User: The target is a GNAT family acetyltransferase from Limosilactobacillus: MWQTKRFNELTVTDLYQILALRAQIFVVDQQRIYQDPDGRDQKAIHIFNRDEDGDIVAYARVFLKDDLVSFGRVATSAKVRGQGIGGQLLDKIMQTIQQELPGRQIEIEAQVQVEDFYKRVGFVSEGEPFIYKSTPHIKMVHEPM
The starting design is a 77-residue minibinder: QDSELLKDAAILFRKFYKAVKYKDKKKDKYKEEIEKILKKLEKSDGEDAKQLAKYLKLYLEYADDEEEVYKHFGNHD

In silico complex, binder last:
């Protein structure tokens, strides 16, 4: 079940499960050391899928970055691997931007190993890779919607 | 300097990752280049260089194991 909420609409359970999923994937599984709650969650639109067991199995956050729209923390649980949930999440991100934050260029810093995932919805790589939060990233942009 | 080294490493990792993912014949060439730049990163005192070295070592360890690659590298930021 897909849900879209502003920060103040998250229940304490929603917030706990979101942070648990992000920690499991980006810190534990990817073995990265960085400050995951970074002050952007409070002004973000939170997009997530809660399964029949009550678990959050897919998540992303959408936020304004000056005059641009950005998003990140794009995560899918191992529980839903191979079920097309990642593609559905990406579609939900683009729909949410179109509905809630239209008319702005979209800019993300994508990990280079998932660059092709974003190209499927019209993102284009810009410039050369760089190190961000200790891992290789590339800037990707999408025209205003 | 670390900024040039980090940039070179990021460019090289992108080439290597794509070569592994798409089974490019240049995979072994890029692996060798990754191993060389890893030695330079390990000599650096910078925190970003240290963490990138750890990240590259992890990828080299798991690059041929699809389940481990998915677990450690398959999600998005």
């Amino acid at each position: 079940m897909w849900q879209t909420k502003r920060f103040n609409e998250l229940t304490v359970t929603d917030l706990y499960q979101i942070l648990a999923l992000r920690a499991q994937i980006f810190v534990v599984d990817q073995q990265r050391i960085y400050q995951d709650p970074d002050g952007r969650d409070q002004k973000a639109i939170h997009i997530f899928n809660r399964d029949e067991d009550g678990d959050i199995v897919a998540y992303a956050r959408v936020f304004l970055k000056d005059d641009l729209v950005s998003f990140g923390r794009v995560a899918t649980s191992a529980k839903v691997r191979g079920q097309g949930i990642g593609g559905q999440l990406l579609d939900k991100i683009m729909q949410t931007i179109q509905q809630e934050l239209p008319g702005r260029q979209i800019e993300i810093e994508a990990q280079v190993q998932v660059e092709d995932f974003y190209k499927r919805v019209g993102f284009v790589s810009e410039g050369e890779p760089f190190i961000y939060k200790s891992t290789p990233h590339i800037k990707m942009v999408h025209e205003p919607m | 300097q670390d900024s040039e080294l980090l940039k070179d490493a990021a460019i090289l990792f992108r080439k290597f990752y794509k070569a592994v993912k798409y089974k490019d014949k240049k995979k072994d060439k890029y692996k060798e280049e990754i191993e060389k730049i890893l030695k330079k990163l390990e000599k650096s005192d910078g925190e970003d260089a240290k963490q990138l070295a750890k990240y590259l070592k992890l990828y080299l360890e798991y690059a041929d194991d699809e389940e481990e690659v998915y677990k450690h590298f398959g999600n998005h930021d």
Where do they meet?

Advisor: The binder's first and third helices cover a largely nonpolar patch around target Val112, Pro129, Ile131 and Pro136, bordered by acidic Glu115, Asp116 and Glu128. Its fourth helix and tail run past target Asp29 and Arg81 toward Val74 and Val114. Every structure and binding outcome here is computed, not measured.

User: Would swapping binder Lys18 to Arg and Glu67 to Tyr be a predicted gain or loss for binding?

Advisor: Neither, so the starting design stays. In the first helix, Arg18 trades a salt bridge with target Glu115 for one with Asp116, still near the like charge of Lys119. In the fourth, Tyr67 rests against target Arg81, while binder Glu66 takes over the salt bridge there. The exchanges seem to balance.

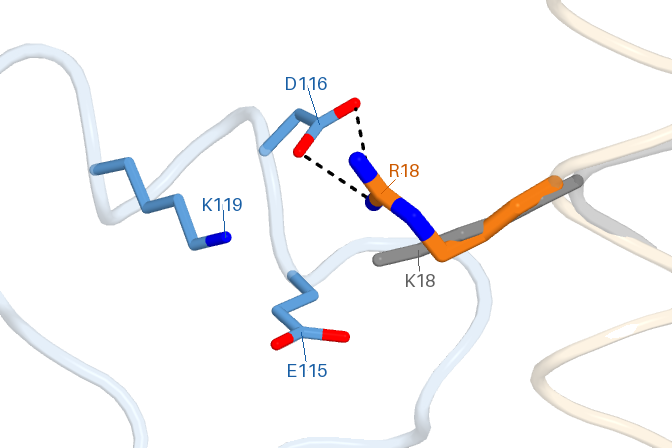
Lys18 to Arg near target Glu115, Asp116 and Lys119, with the old side chain gray, the new one orange and target residues blue. These views use one predicted model apiece and draw its polar contacts as dashes; the discussion ignores those that don't recur across predictions.

User: If I introduce Tyr17 to Met and Lys71 to Phe, does predicted binding go down?

Advisor: Yes, it drops, and neither swap is kept. Met17 still touches target Gln113 but has no hydroxyl to bond with its backbone. Phe71 leaves target Asp29 for Ala78 and Arg81. The lost hydrogen bond may matter, though either swap could be responsible.

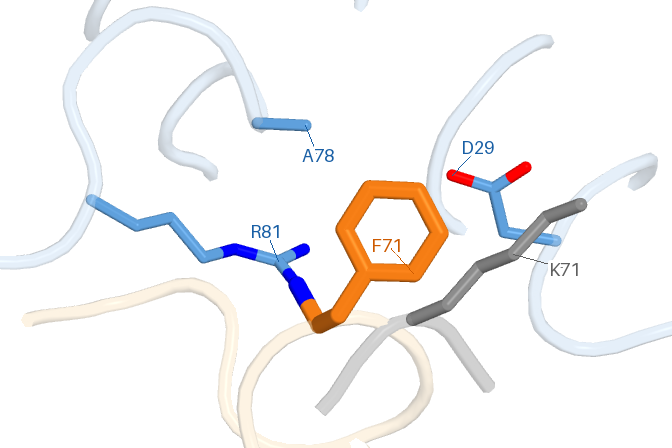
Lys71 to Phe, with target Asp29, Ala78 and Arg81.

User: Do Leu58 to Arg, His72 to Lys and His76 to Phe leave modelled binding intact?

Advisor: Yes, and they improve it, giving a new best design so far. Arg58, in the third helix, keeps contact with target Gln31 and bonds to the backbone of Asp29, a role position 72 gives up. In the tail, Phe76 keeps target Val74 and Val114 and adds Phe117. A nonpolar ring plausibly suits that greasy pocket better than histidine, but the credit is shared.

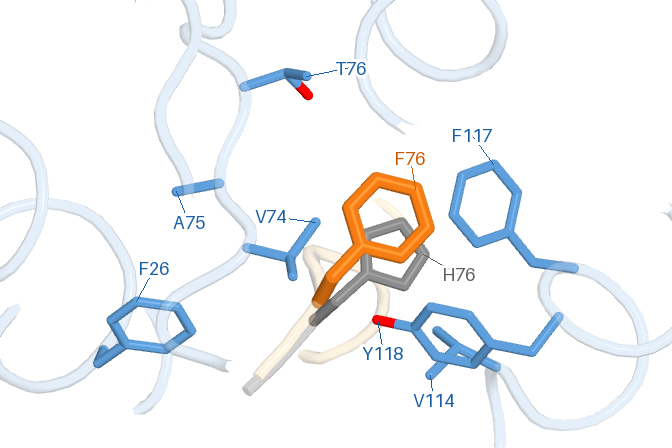
His76 to Phe among target Val74, Val114, Phe117 and Tyr118.

User: What is the expected net effect of Phe13 to Met, Arg14 to Trp and Phe73 to Tyr?

Advisor: A large loss, so none stays. In the first helix, Met13 loses target Val112. Trp14 loses target Ile138 and has only a hydrogen bond to Glu115 where arginine makes a salt bridge. The backbone bond from position 73 shifts from target Gln113 to Gln30. A looser first helix is a likely contributor.

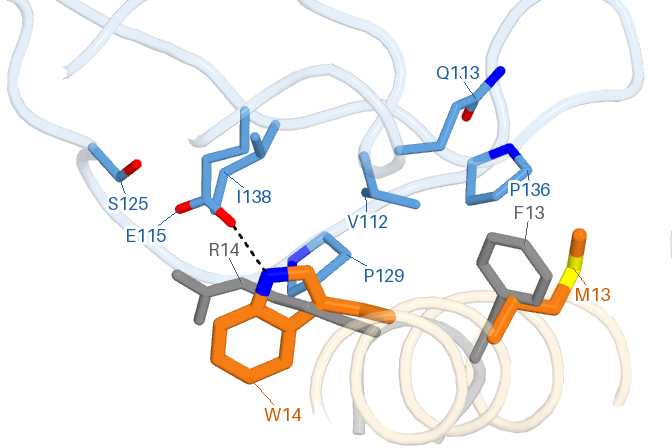
Arg14 to Trp and Phe13 to Met, with target Val112, Glu115, Pro129, Pro136 and Ile138.

User: Is Arg14 to Glu with Phe73 to Leu predicted to improve on the best design so far?

Advisor: No, it is a large step backward and is discarded. Glu14 puts a negative charge beside target Glu115, turning attraction into probable repulsion, and loses Ile138. Leu73 touches target Gln113 without the backbone bond. Both Arg14 replacements fare badly, though each comes with a swap at 73.

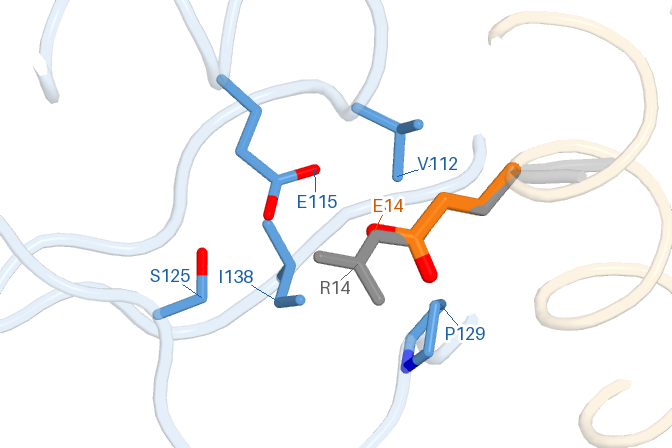
Arg14 to Glu beside target Val112, Glu115, Pro129 and Ile138.

User: Would Arg58 to Phe and Tyr70 to Trp be a predicted gain or loss?

Advisor: A loss, so both are dropped. Phe58 lies against target Gln30 and Gln31 but cannot donate a hydrogen bond to the Asp29 backbone. Trp70 exchanges packing against target Arg81 for a backbone bond to it. The polar edge around Asp29 may prefer a donor to a ring.

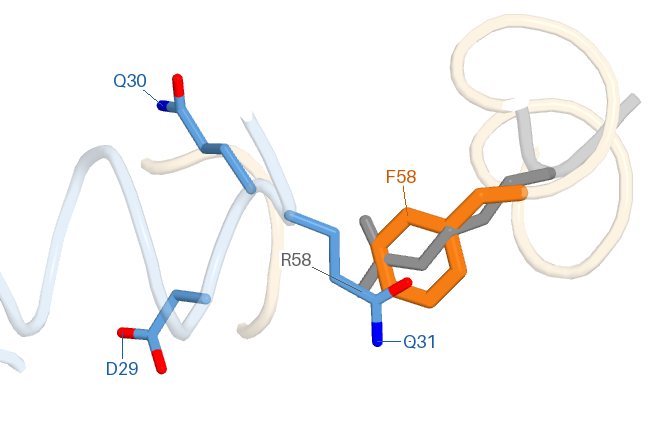
Arg58 to Phe near target Asp29, Gln30 and Gln31.

User: With Tyr55 to Phe and Gly74 to Met, does predicted binding fall?

Advisor: No, it goes up, and both join the best design so far. Phe55, in the third helix, holds target Thr135 and Pro136 as tyrosine does, so the hydroxyl looks dispensable. In the tail, Gly74 only grazes target Val114, whereas Met74 settles against Gln113 and Val114, plausibly filling empty space.

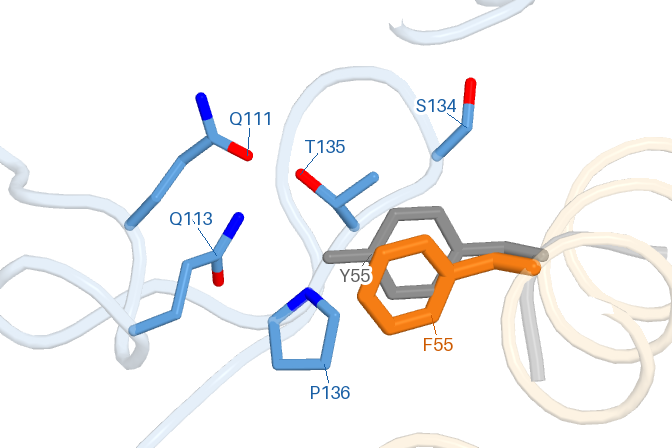
Tyr55 to Phe, with target Gln113, Thr135 and Pro136.

User: Does modelled binding survive Leu52 to Arg and Phe73 to Tyr?

Advisor: No, it is badly impaired, and neither is kept. Arg52 still meets target Ile131, but both it and binder Phe55 lose Pro136. Tyr73 keeps the backbone bond to target Gln113 but loses the one to Gln30. Salt bridges appear elsewhere, yet a charge on this nonpolar patch may cost more.

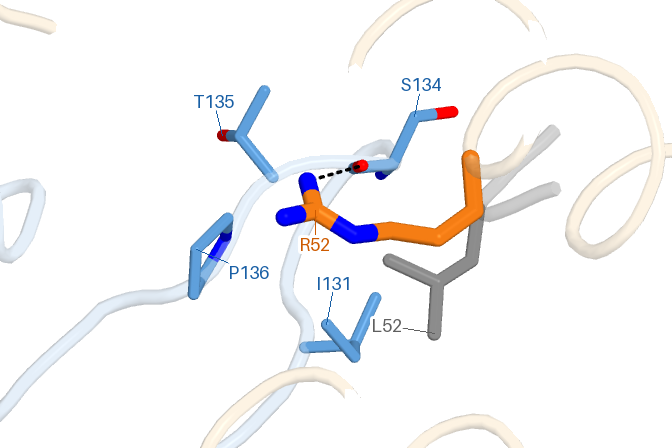
Leu52 to Arg near target Ile131, Thr135 and Pro136.

User: What net effect is computed for Tyr59 to Leu and Met74 to Gly?

Advisor: A large loss, so Tyr59 and Met74 stay. Glycine only brushes target Gln113 and Val114, and binder Tyr70 slips off Arg81. Position 59 has no lasting target contact either way. That points toward the methionine, although Tyr59 could be supporting the binder's fold.

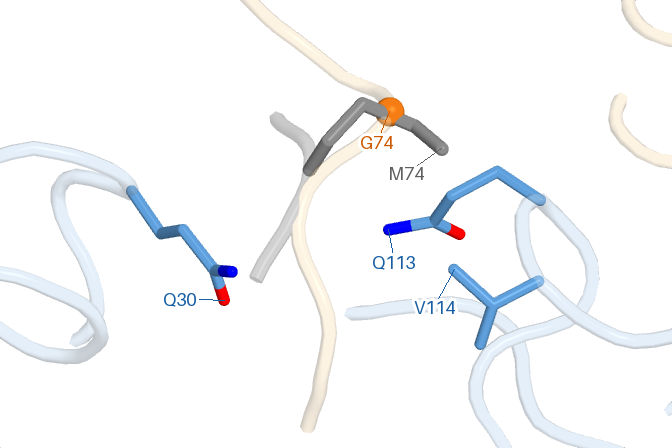
Met74 to Gly, with target Gln30, Gln113 and Val114.

User: Are Phe55 to Met, Arg58 to Tyr and Phe76 to Tyr together a predicted improvement?

Advisor: No, a step backward, and none is adopted. Met55 loses target Thr135, and Tyr58 falls away from Asp29 and Gln31. Tyr76 loses target Thr76 and Tyr118, which Phe76 reaches in the best design so far, perhaps because a hydroxyl fits the pocket poorly.

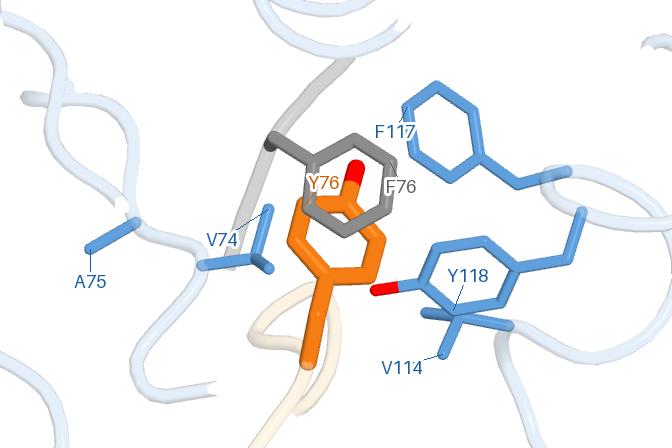
Phe76 to Tyr among target Val74, Val114, Phe117 and Tyr118, with the old binder laid onto the new pose.

User: Would Gln51 to Arg and Tyr70 to Lys be an expected gain or loss?

Advisor: A gain, and both enter the best design so far. Gln51, in the third helix, hardly reaches target Ile33 and Ser134. The longer Arg51 lies against both and bonds to the Ile33 backbone. Lys70 gives up the ring's packing on target Arg81 but bonds to it through its backbone, as binder Met74 and Asn75 now do. The tail may be better seated.

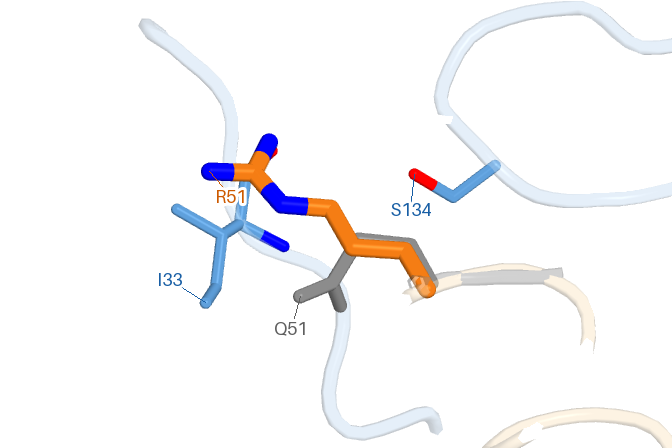
Gln51 to Arg beside target Ile33 and Ser134.

User: If I introduce Arg58 to Asp and Asn75 to Gln, does predicted binding go down?

Advisor: Yes, it drops, so neither stays. Asp58, short and negative, loses target Asp29 and Gln31. In the tail, Gln75 moves from target Phe26 and Val114 to Ile25 and Arg81, losing the bond to the Val74 backbone. The binder's backbone bonds to Arg81 also go, suggesting that asparagine's shorter reach helps position the tail.

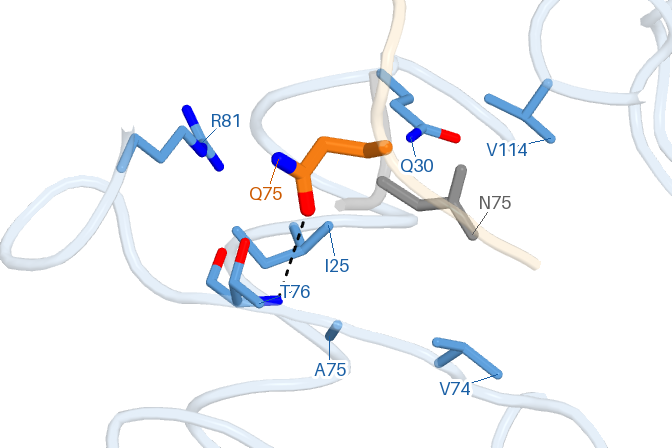
Asn75 to Gln, with target Ile25, Val74, Thr76, Arg81 and Val114.

User: Do Leu52 to Phe and Phe76 to Leu leave modelled binding intact?

Advisor: No, they impair it severely and are discarded. Phe52 keeps target Ile131 and Pro136. Leu76 holds target Val74, Phe117 and Tyr118 but loses Ala75, Thr76, Leu90 and Val114, and binder Asp77 loses its salt bridge with Arg81. An underfilled pocket is the likelier cause, though Phe52 is not cleared.

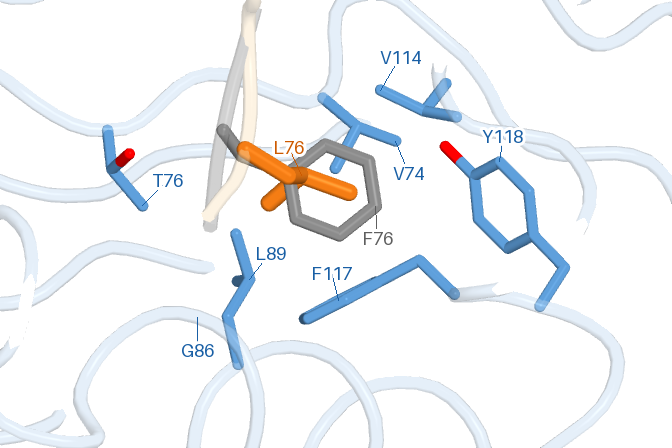
Phe76 to Leu among target Val74, Thr76, Val114, Phe117 and Tyr118.

User: What is the predicted net effect of Leu6 to Val, Ile11 to Thr and Lys71 to Leu?

Advisor: A net loss, so none is kept. In the first helix, Val6 still touches target Ile131, but Thr11 leaves Glu128 and only skims Pro129. Binder Lys7 loses its salt bridge with Glu128. Position 71 is marginal with either side chain. These contacts do not single out a cause.

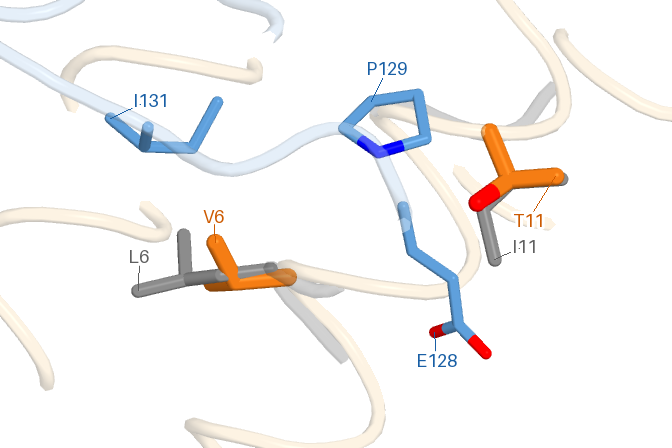
Ile11 to Thr and Leu6 to Val near target Glu128, Pro129 and Ile131.

User: Is Ile11 to Lys with Tyr17 to Gln predicted to beat the best design so far?

Advisor: No, it is roughly equal and is not adopted. Lys11 covers target Glu128 and Pro129 as isoleucine does. Gln17 still touches target Gln113 and bonds to the Val112 backbone instead. Unlike methionine, it preserves a hydrogen bond here, which may matter more than the ring.

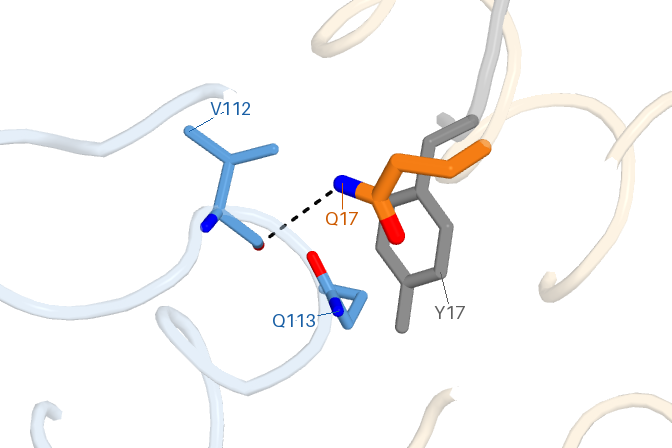
Tyr17 to Gln beside target Val112 and Gln113.

User: Would Ala10 to Glu, Tyr22 to His and Arg51 to Asp be a predicted gain or loss?

Advisor: A large loss, and all are dropped. The binder cannot be placed reliably, so its new contacts are unknown. Ala10 ordinarily nestles against target Pro129, Phe130 and Ile131, where glutamate might not fit. Tyr22's bond to target Asp116 and Arg51's bond to Ile33 are also at stake.

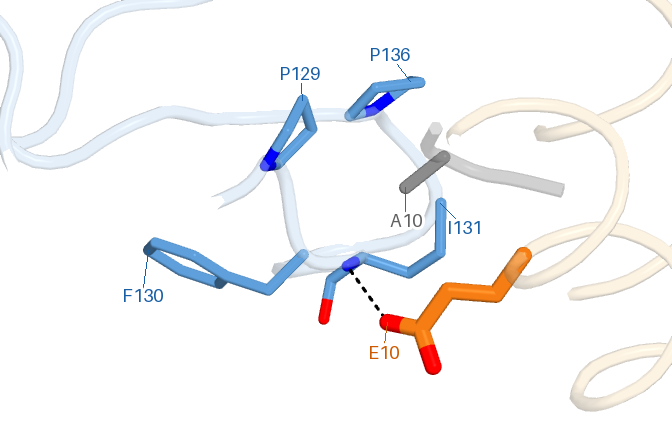
Ala10 to Glu, with target Pro129, Phe130 and Ile131.

User: With Arg51 to Val, Arg58 to Tyr and Phe73 to Asn, does predicted binding fall?

Advisor: Yes, it drops, and none stays. Val51 keeps target Ser134 but loses Ile33, and Tyr58 again finds no stable partner. Asn73 bonds to the target Gln113 backbone and touches Val114, but loses Gln30. Removing both arginines' bonds to the target backbone plausibly contributes.

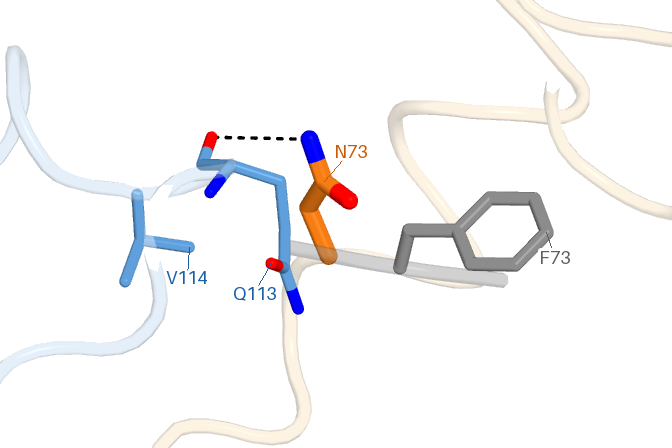
Phe73 to Asn near target Gln113 and Val114, with the old binder laid onto the new pose.

User: Do Leu6 to Ala and Ile11 to Asn leave modelled binding intact?

Advisor: Yes, essentially untouched, so the best design so far stands. Ala6 still meets target Ile131, and Asn11 keeps Pro129 while losing Glu128. Both positions appear tolerant, so reduced size alone is unlikely to explain the earlier loss with Val6, Thr11 and Leu71.

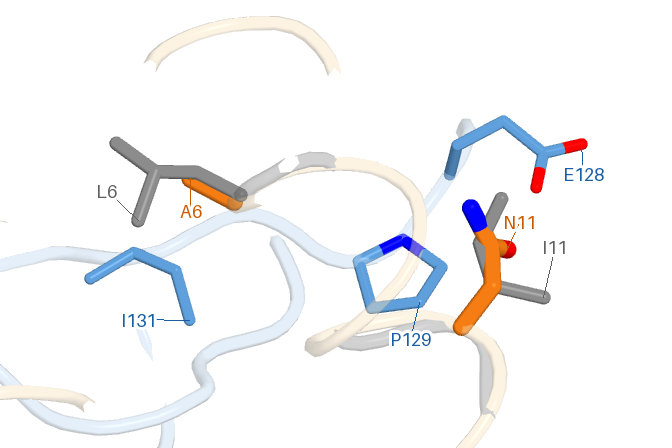
Ile11 to Asn and Leu6 to Ala near target Glu128, Pro129 and Ile131.

User: Which design comes out best overall?

Advisor: The one carrying Arg51, Phe55, Arg58, Lys70, Lys72, Met74 and Phe76. It is predicted to bind far better than the start, with a confidently modelled interface.
Its sequence is: QDSELLKDAAILFRKFYKAVKYKDKKKDKYKEEIEKILKKLEKSDGEDAKRLAKFLKRYLEYADDEEEVKKKFMNFD

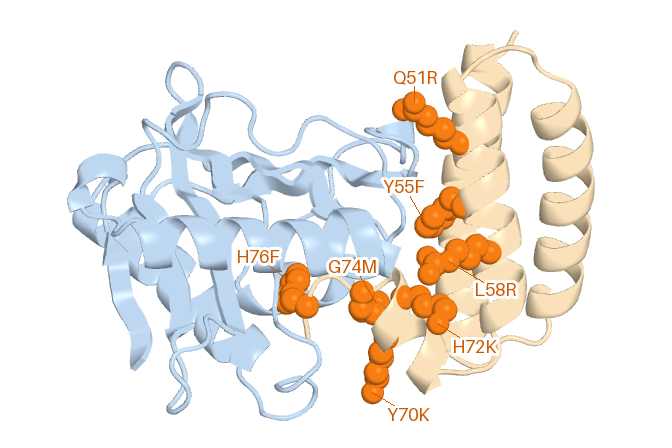
The final complex, with the target pale blue, the binder pale orange and side chains that differ from the start as orange spheres.

User: What does this target want from a binder?

Advisor: Swaps come in groups, so individual roles are inferences. The predictions favor a well-filled nonpolar interface: binder Phe76 in the pocket of target Val74, Leu90, Phe117 and Tyr118, Met74 against target Val114, and small Ala10 with Phe13, Leu52 and Phe55 on the patch around target Ile131 and Pro136.

Around that, they favor binder Arg14 opposite target Glu115, long donors at 51 and 58 reaching the backbone of target Ile33 and Asp29, and a hydrogen-bonding side chain at 17. They also favor keeping Asn75 and Phe73 to seat the tail, while binder positions 6, 11, 18 and 67 allow some variety.

They disfavor charge at binder positions 10 and 52, an acid at 14, rings or an acid at 58, glycine at 74, and leucine or tyrosine in place of Phe76.